# Side-chain replacements in a nanobody against a TusA family sulfurtransferase

A lysine stood among the leucine, valine and proline side chains of a helical surface on the target, a bacterial sulfurtransferase of the TusA family. Lysine offers a partner a hydrocarbon stem as well as a charged tip, and the starting nanobody met this one with packing, a salt bridge and a backbone hydrogen bond.

Target sequence: MVSIDLTAIRCPLALVKVKLALKQLEDGEVLCVSLSDIGSRQDVPRFLKKVGYRYSEVSNDENMLTIKISNLR

Starting nanobody: QVQLQESGGGLEQPGGSLRLSCATSGVGLYILRIGWYRQAPGKQRELVATFDINEDENYADFVEGRFTISRDNAKNTVYLQMNGLRPEDTAVYYCHAHVINLESSEQADYWGQGTQVTVSS

A model of the two together, with the target as the first chain:
């Protein structure tokens, strides 16, 4: 499992870093991402649904969203 | 910086087809949005088709399903397939990229030199 903390950055850079991290995953790996920016918390899940990534919420409160994303491979 | 190189323009008959290509190159930059604009003589440059950051395709209304944007990430190339060409499609077609610098977070716009599409009347 690869973990990244993106709570200090905003859209669009947060989404860009998620995309780059997903490209670097090995087959069957999971990416765990933490997001705080309201735009990022909307844009990242929207992107994942569009491309067909499966993900689950680890935690979700007013300050932070943490999700686990399964690799497509 | 990003370099954008268009190709594929030319002269066609009404109802004909052309495929435009935009080869992209550059380092340290990530493309947030990329696509095609056009400018006819005496008119303002207008959007034709784009890919946005969510990889959604966006088309101007005048496209009316005749044009399709696509990409080949292995070749760093974006395409515009133009079918059902009409004389009013005559214009210079420009590739456009909106990018972000991964180190500075600065955003910038880059344009190709343009490729002429002419549809005879």
């Amino acid at each position: 499992m690869v973990s990244i903390d993106l709570t200090a950055i905003r859209c669009p850079l947060a989404l860009v870093k998620v995309k780059l991290a997903l490209k670097q995953l090995e087959d069957g790996e999971v990416l765990c991402v933490s997001l705080s920016d309201i735009g990022s918390r909307q844009d990242v899940p929207r992107f994942l649904k569009k491309v067909g990534y499966r993900y689950s919420e680890v935690s979700n409160d007013e300050n932070m969203l943490t999700i686990k994303i399964s690799n497509l491979r | 910086q990003v370099q954008l190189q268009e190709s594929g323009g030319g002269l066609e008959q009404p109802g004909g087809s052309l495929r435009l290509s935009c080869a992209t190159s550059g380092v340290g930059l990530y493309i947030l949005r990329i696509g095609w604009y056009r400018q006819a003589p005496g008119k303002q440059r207008e959007l034709v088709a784009t890919f946005d950051i969510n990889e959604d395709e966006n088309y101007a209304d005048f496209v009316e399903g005749r044009f399709t944007i696509s990409r080949d990430n292995a070749k760093n190339t974006v395409y515009l397939q133009m079918n059902g060409l009409r004389p009013e499609d005559t214009a210079v077609y420009y590739c456009h990229a909106h990018v972000i610098n991964l180190e500075s977070s600065e955003q910038a716009d880059y344009w190709g030199q343009g490729t002429q599409v002419t549809v005879s009347s």

All structures and outcomes here came from computation, not from an assay. Residues are numbered sequentially along each chain rather than by an antibody convention.

The lysine was target Lys19. From the nanobody's first binding loop, CDR1, Tyr30 lay against target Val16, Lys19 and Leu20, and Leu32 against target Pro12. In CDR2, Ile53 touched target Leu15 and made the backbone hydrogen bond, while Glu55 and Asp56 formed salt bridges with target Lys19 and Lys50, respectively. In CDR3, Ile100 rested on target Leu13 and Leu102 on target Leu20.

Each design was made from, and compared with, the incumbent, meaning the best design up to that point.

## Glu103→Arg

The replacement Glu103→Arg left predicted binding essentially unchanged and was not kept. Neither side chain at this CDR3 position made lasting contact with the target, which probably explains why even a charge reversal was tolerated.

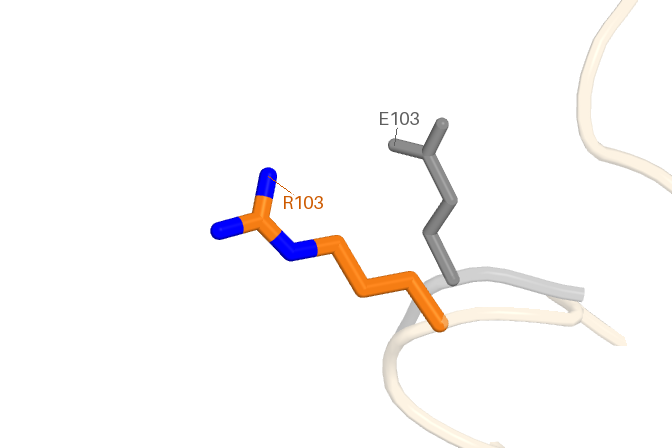
Binder Glu103→Arg, with the old side chain gray and the new one orange; target residues, blue in close-ups, are too distant to appear. The close-ups each come from a single predicted structure, whose polar contacts are dashed; only those that persist from model to model count as bonds in the text.

## Ile34→Val/Asn54→Met/Ser104→Thr

Together, Ile34→Val/Asn54→Met/Ser104→Thr were predicted to boost binding, and the design became the incumbent. In CDR2, Asn54 had only grazed target Leu15, Asp43, Arg46, Phe47 and Lys50. Methionine settled against Arg46 and Phe47, and binder Glu55 also came to rest on Phe47. Binder positions 34 and 104 had no sustained contact before or after. A flexible nonpolar chain suits an aromatic neighbour, making Met54 a plausible contributor, although it was not tested alone.

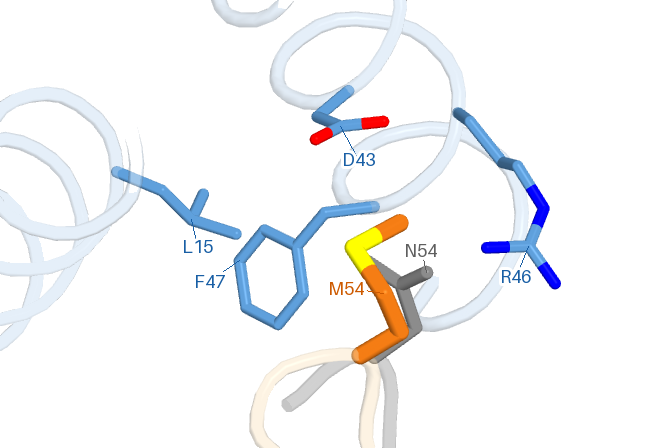
Binder Asn54→Met beside target Leu15, Asp43, Arg46 and Phe47.

## Ile100→Glu

Ile100→Glu was predicted to diminish binding sharply, so the incumbent stood. Isoleucine had packed against target Leu13, whereas glutamate merely brushed Pro12 and Leu13. Renewed contact between binder Tyr30 and target Lys19 did not compensate. The likely cost lay in trading hydrophobic packing for a carboxylate that these nonpolar neighbours could not satisfy.

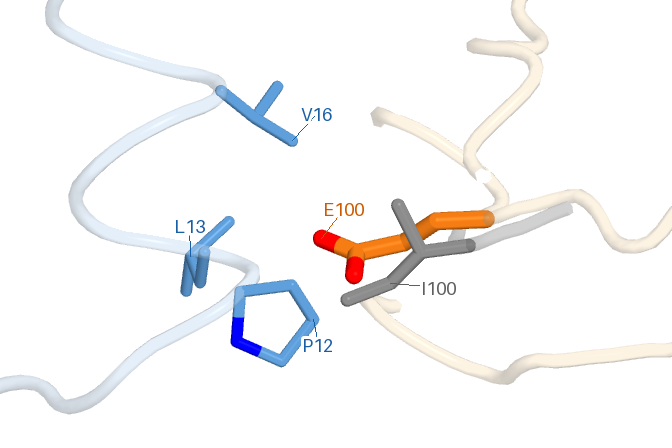
Binder Ile100→Glu with target Pro12, Leu13 and Val16.

## Leu32→Pro

With Leu32→Pro, predicted binding was greatly diminished, and leucine was retained. It had lain against target Pro12, but the new complex could not be modelled reliably, leaving its contacts unknown. Proline shortens the side chain's reach and constrains the backbone, and either effect might have disturbed CDR1.

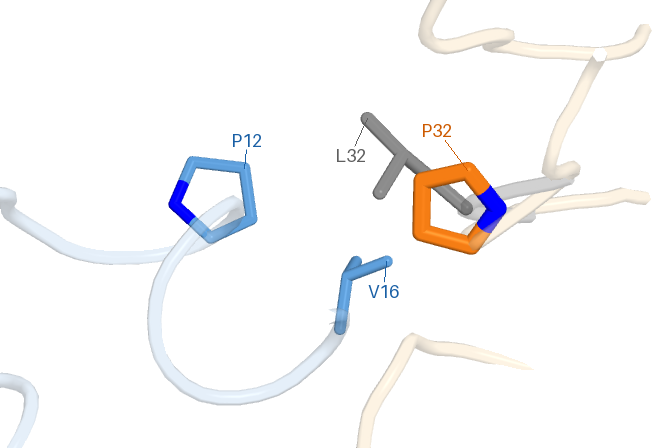
Binder Leu32→Pro near target Pro12 and Val16.

## Leu32→Arg/Ile53→Pro/Ile100→Val/Leu102→Val

The combination Leu32→Arg/Ile53→Pro/Ile100→Val/Leu102→Val was predicted to diminish binding severely and was discarded. The original residues had covered target Pro12, Leu15, Leu13 and Leu20, respectively, and no dependable arrangement emerged for their successors. Hydrophobic contacts in every loop were altered at once, so no single replacement could be blamed.

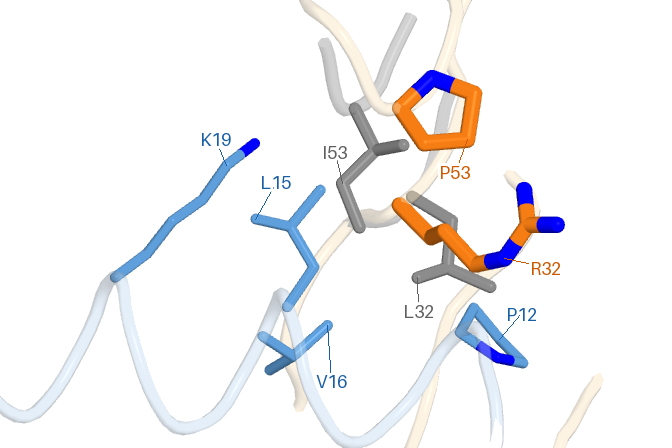
Binder Ile53→Pro and Leu32→Arg with target Pro12, Leu15, Val16 and Lys19.

## Ile53→Leu

On its own, Ile53→Leu was predicted to boost binding, giving a new incumbent. Isoleucine had packed only against target Leu15. Leucine reached Pro12, Val16 and Lys19 as well, while preserving the backbone hydrogen bond to Lys19. Because the two residues are isomers, the gain pointed to shape: branching one carbon farther from the backbone apparently let the side chain spread along the target helix.

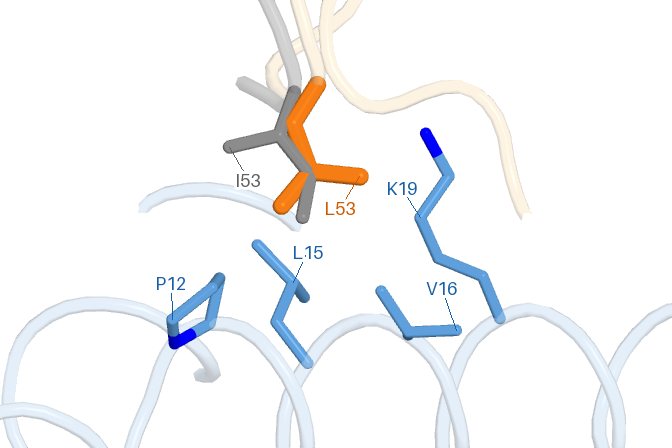
Binder Ile53→Leu among target Pro12, Leu15, Val16 and Lys19.

## Gln107→Glu

Gln107→Glu made no appreciable difference to predicted binding, and the incumbent remained. Either residue at this CDR3 position only skimmed target Pro12, so the added charge had no evident partner.

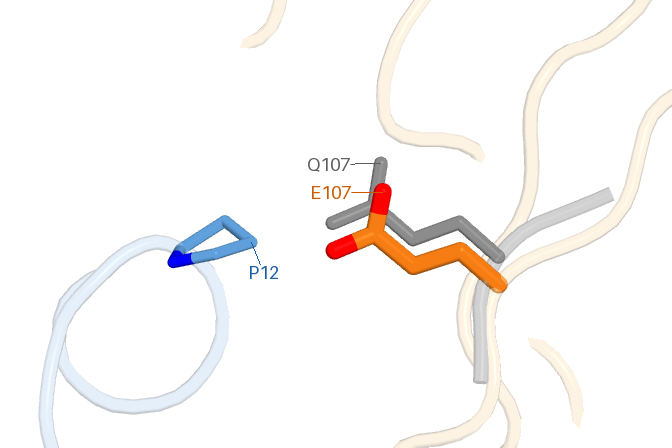
Binder Gln107→Glu near target Pro12.

## Tyr30→Asn/Leu32→Phe/Leu53→Val/Leu102→Pro

Predicted binding was much diminished by Tyr30→Asn/Leu32→Phe/Leu53→Val/Leu102→Pro, and none was kept. Binder Tyr30 had covered target Val16 and Leu20, but asparagine scarcely reached Val16. Binder Val53 retained target Pro12, Leu15 and the hydrogen bond, yet lost packing against Val16 and Lys19.

Binder Phe32 still met target Pro12, and binder Pro102 stayed on target Leu20 while adding a backbone hydrogen bond to Lys17. Binder Asp56 also gained a salt bridge to target Arg46. Thinner packing may have outweighed these polar additions, though the individual effects were not separable.

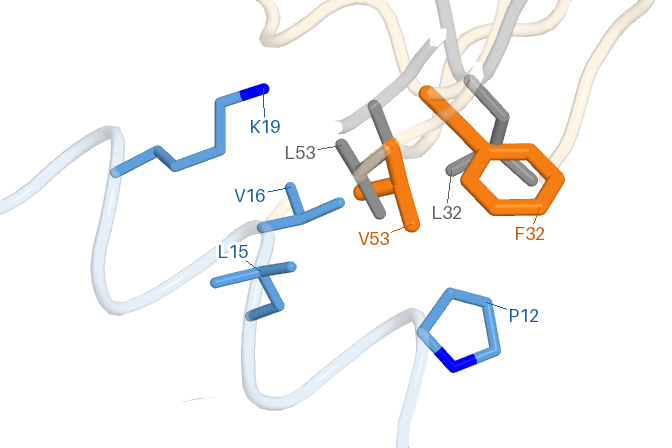
Binder Leu53→Val and Leu32→Phe with target Pro12, Leu15, Val16 and Lys19.

## Leu53→Asp/Ile100→Ala/Leu102→Ala

Leu53→Asp/Ile100→Ala/Leu102→Ala was predicted to diminish binding drastically, leaving the incumbent in place. The nanobody could not be positioned with any certainty. Aspartate put a charge where leucine had met target Pro12, Leu15, Val16 and Lys19, and the alanines removed most of the hydrocarbon that had reached target Leu13 and Leu20. Any of these changes could have contributed.

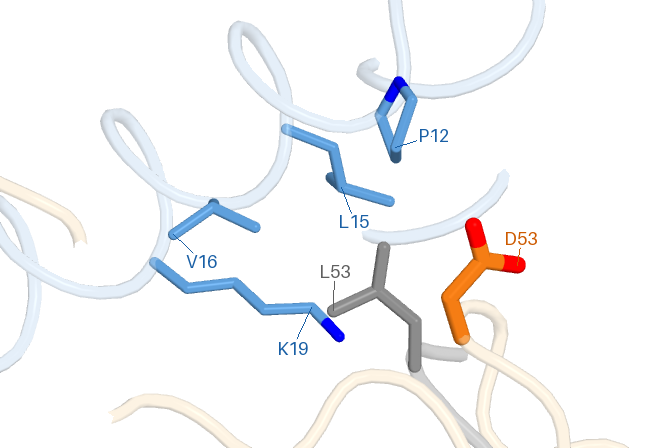
Binder Leu53→Asp beside target Pro12, Leu15, Val16 and Lys19.

## Tyr30→Phe/Asp56→Ser/Ile100→Ser/Gln107→Arg

The set Tyr30→Phe/Asp56→Ser/Ile100→Ser/Gln107→Arg greatly diminished predicted binding and was dropped. Binder Phe30 kept target Val16 and Leu20 and added Lys19, while binder Arg107 remained at the fringe of target Pro12. The serine at 56 gave up the packing and salt bridge with target Lys50, and the serine at 100 lost target Leu13. The latter loss echoed Ile100→Glu, making position 100 a reasonable but unproven suspect.

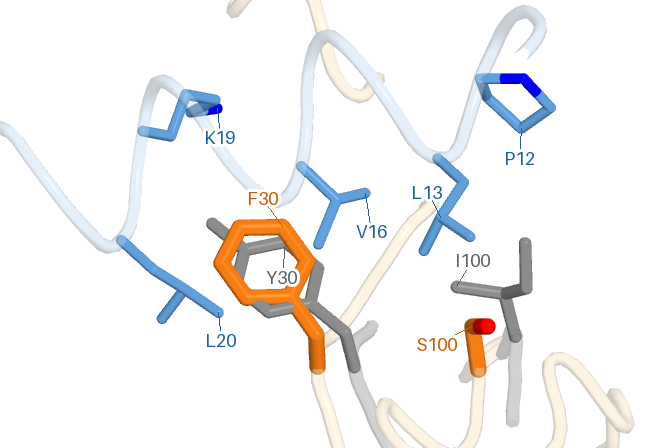
Binder Tyr30→Phe and Ile100→Ser with target Pro12, Leu13, Val16, Lys19 and Leu20.

## Leu29→Thr/Asp52→Asn/Met54→Phe/Gln107→Glu

The combination Leu29→Thr/Asp52→Asn/Met54→Phe/Gln107→Glu was predicted to boost binding and was carried forward whole. Where methionine had contacted target Arg46 and Phe47, phenylalanine also engaged Leu15 and Asp43. Binder Asp56 acquired a salt bridge to target Arg46.

Binder positions 29 and 52 still made no persistent contact, and 107 still only skimmed target Pro12. A broad, flat ring fitting between the target's helices was the most direct explanation, but indirect help from the other replacements could not be excluded.

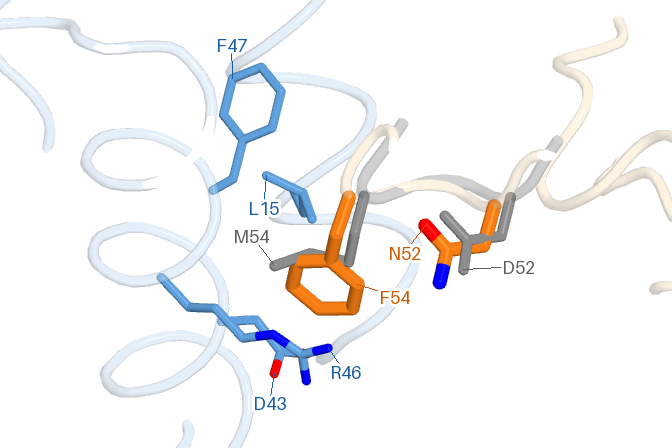
Binder Met54→Phe and Asp52→Asn with target Leu15, Asp43, Arg46 and Phe47.

## Tyr30→Ile

Tyr30→Ile was predicted to diminish binding steeply, and tyrosine stayed. Both side chains lay against target Val16 and Leu20, so the contacts did not explain the loss. An aromatic ring may cover this surface in a way that a shorter, branched chain cannot.

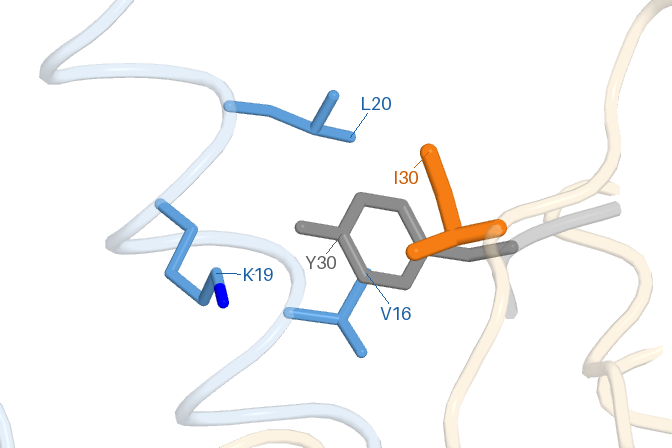
Binder Tyr30→Ile beside target Val16, Lys19 and Leu20.

## Phe54→Trp

The replacement Phe54→Trp diminished predicted binding and was not adopted. Tryptophan held on to target Leu15, Asp43 and Phe47 but lost Arg46, and a backbone hydrogen bond that binder Glu55 had made with target Lys50 disappeared. The larger ring probably fitted less well and shifted the neighbouring part of CDR2.

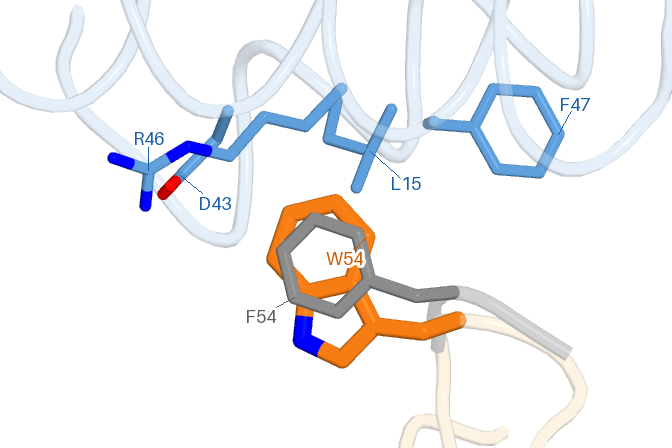
Binder Phe54→Trp among target Leu15, Asp43, Arg46 and Phe47.

## Val34→Ile/Leu53→Ile/Asn58→Asp/Glu107→Gln

Together, Val34→Ile/Leu53→Ile/Asn58→Asp/Glu107→Gln were predicted to diminish binding, and the incumbent held. In that incumbent, Leu53 packed against target Leu15, Val16 and Lys19; isoleucine retained only the backbone hydrogen bond. Binder positions 34 and 58 remained without steady partners, while Gln107 closed onto target Pro12.

Elsewhere, binder Asp56 gained packing with target Lys50 but lost its bridge to Arg46, and binder Glu55 lost its hydrogen bond to target Lys50. A close approach of like charges, between nanobody framework Arg71 and target Lys19, was relieved. The result agreed with the earlier preference for leucine at 53 without isolating it.

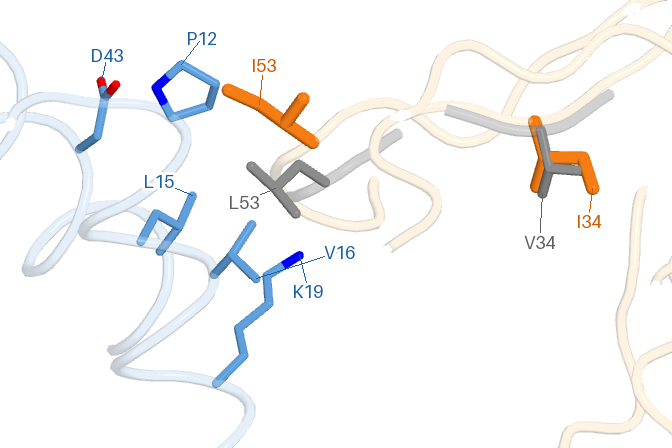
Binder Leu53→Ile and Val34→Ile with target Pro12, Leu15, Val16, Lys19 and Asp43.

## Asp56→Ser

After Asp56→Ser, predicted binding was about the same, and the incumbent kept its aspartate. That residue had formed salt bridges with target Arg46 and Lys50, whereas serine hardly reached Lys50. Exposed ion pairs often repay little more than the cost of removing water from their charges, which may be why these were dispensable.

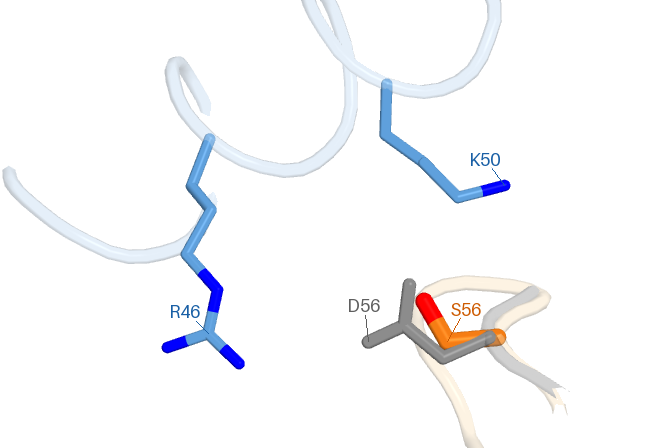
Binder Asp56→Ser beside target Arg46 and Lys50.

## Leu53→Glu/Ile100→Val/Leu102→Phe

Leu53→Glu/Ile100→Val/Leu102→Phe was predicted to diminish binding heavily and was set aside. Binder Glu53 kept target Leu15 and the backbone hydrogen bond, but lost packing against Val16 and Lys19 and formed no salt bridge with the lysine. Binder Val100 met target Pro12 instead of Leu13, and binder Phe102 added target Val16 to Leu20.

Binder Glu107 also settled onto target Pro12, the hydrogen bond from binder Glu55 to target Lys50 vanished, and binder Arg71 no longer crowded target Lys19. The new contacts apparently could not replace the old packing at 53 and 100, although each replacement's share was unknown.

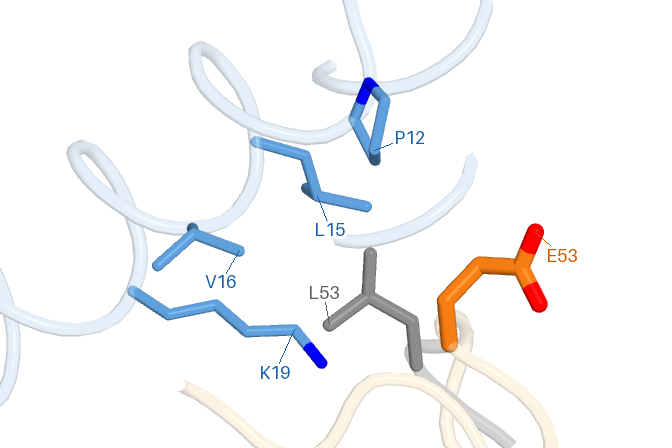
Binder Leu53→Glu among target Pro12, Leu15, Val16 and Lys19.

## Phe54→His/Asp56→Tyr/Glu107→Pro

With Phe54→His/Asp56→Tyr/Glu107→Pro, predicted binding was severely diminished, and the incumbent was unchanged. Histidine kept target Leu15 and hydrogen-bonded to Asp43, but no longer packed against Asp43, Arg46 or Phe47. Tyrosine leaned on target Lys50 in place of the salt bridges, and proline lost the glancing contact with target Pro12. Binder Glu55 again lost its hydrogen bond to target Lys50. A smaller, polar ring at 54 may have been a poor substitute, though the other replacements could also have mattered.

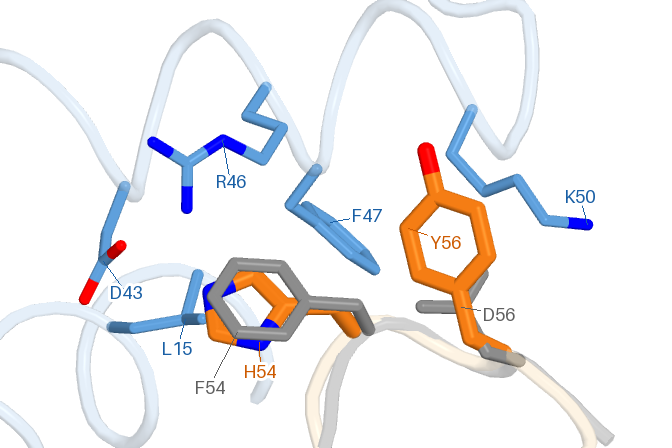
Binder Phe54→His and Asp56→Tyr with target Leu15, Asp43, Arg46, Phe47 and Lys50.

## Tyr30→Phe

Tyr30→Phe left predicted binding roughly level and did not displace the incumbent. Phenylalanine preserved the contacts with target Val16 and Leu20 and added Lys19. Set beside the large loss with isoleucine, this suggested that the ring mattered and the hydroxyl contributed little.

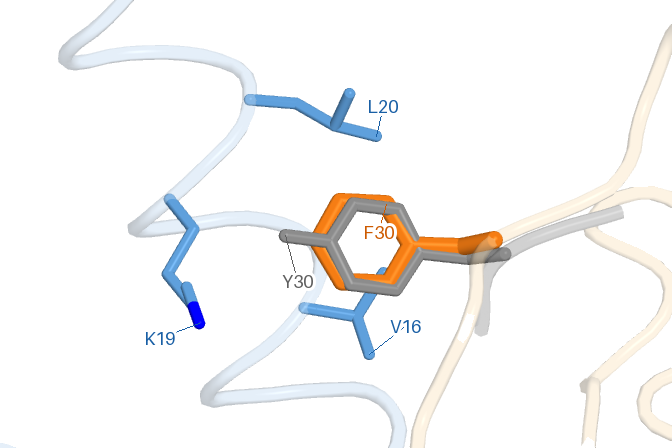
Binder Tyr30→Phe beside target Val16, Lys19 and Leu20.

## The resulting nanobody

The best design overall carried Leu29→Thr/Ile34→Val/Asp52→Asn/Ile53→Leu/Asn54→Phe/Ser104→Thr/Gln107→Glu. These replacements were predicted to boost binding greatly over the start, and the interface was modelled with confidence.

Final nanobody: QVQLQESGGGLEQPGGSLRLSCATSGVGTYILRVGWYRQAPGKQRELVATFNLFEDENYADFVEGRFTISRDNAKNTVYLQMNGLRPEDTAVYYCHAHVINLETSEEADYWGQGTQVTVSS

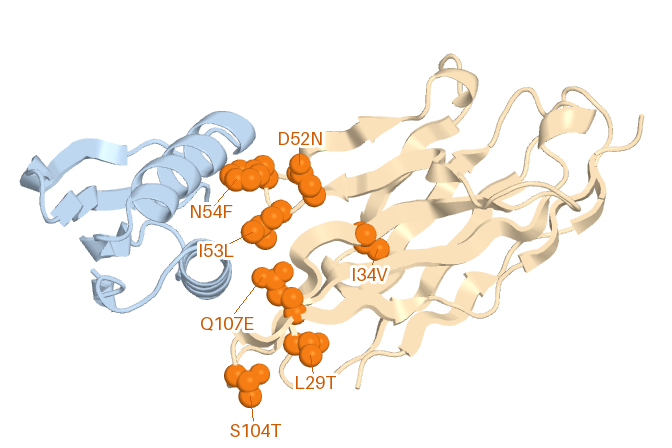
The whole final complex, with the target pale blue, the binder pale orange and side chains that differ from the start as orange spheres.

## What this target wants from a binder

The predictions favored closely fitted nonpolar packing, despite the charged residues at the site. In CDR2, they preferred leucine at 53, lying against target Leu15, Val16 and Lys19 with a backbone hydrogen bond to the lysine. At 54 they preferred phenylalanine, spanning target Leu15, Asp43, Arg46 and Phe47. In CDR1, position 30 was best served by tyrosine or phenylalanine over target Val16 and Leu20. In CDR3, isoleucine at 100 was favored against target Leu13. Binder Leu32 on target Pro12 and binder Leu102 on target Leu20 completed the surface, although 102 was never varied alone.

Charge pairing appeared secondary where it was tested. Binder Asp56 could surrender its salt bridges, and positions 103 and 107 tolerated changes of charge. The bridge from binder Glu55 to target Lys19 remained in the final design, but that residue was never replaced.

Among single replacements, the predictions disfavored glutamate at 100, proline at 32, isoleucine at 30 and tryptophan at 54. Less directly, the combinations argued against acidic or shorter residues at 53, histidine at 54 and smaller side chains at 100 and 102.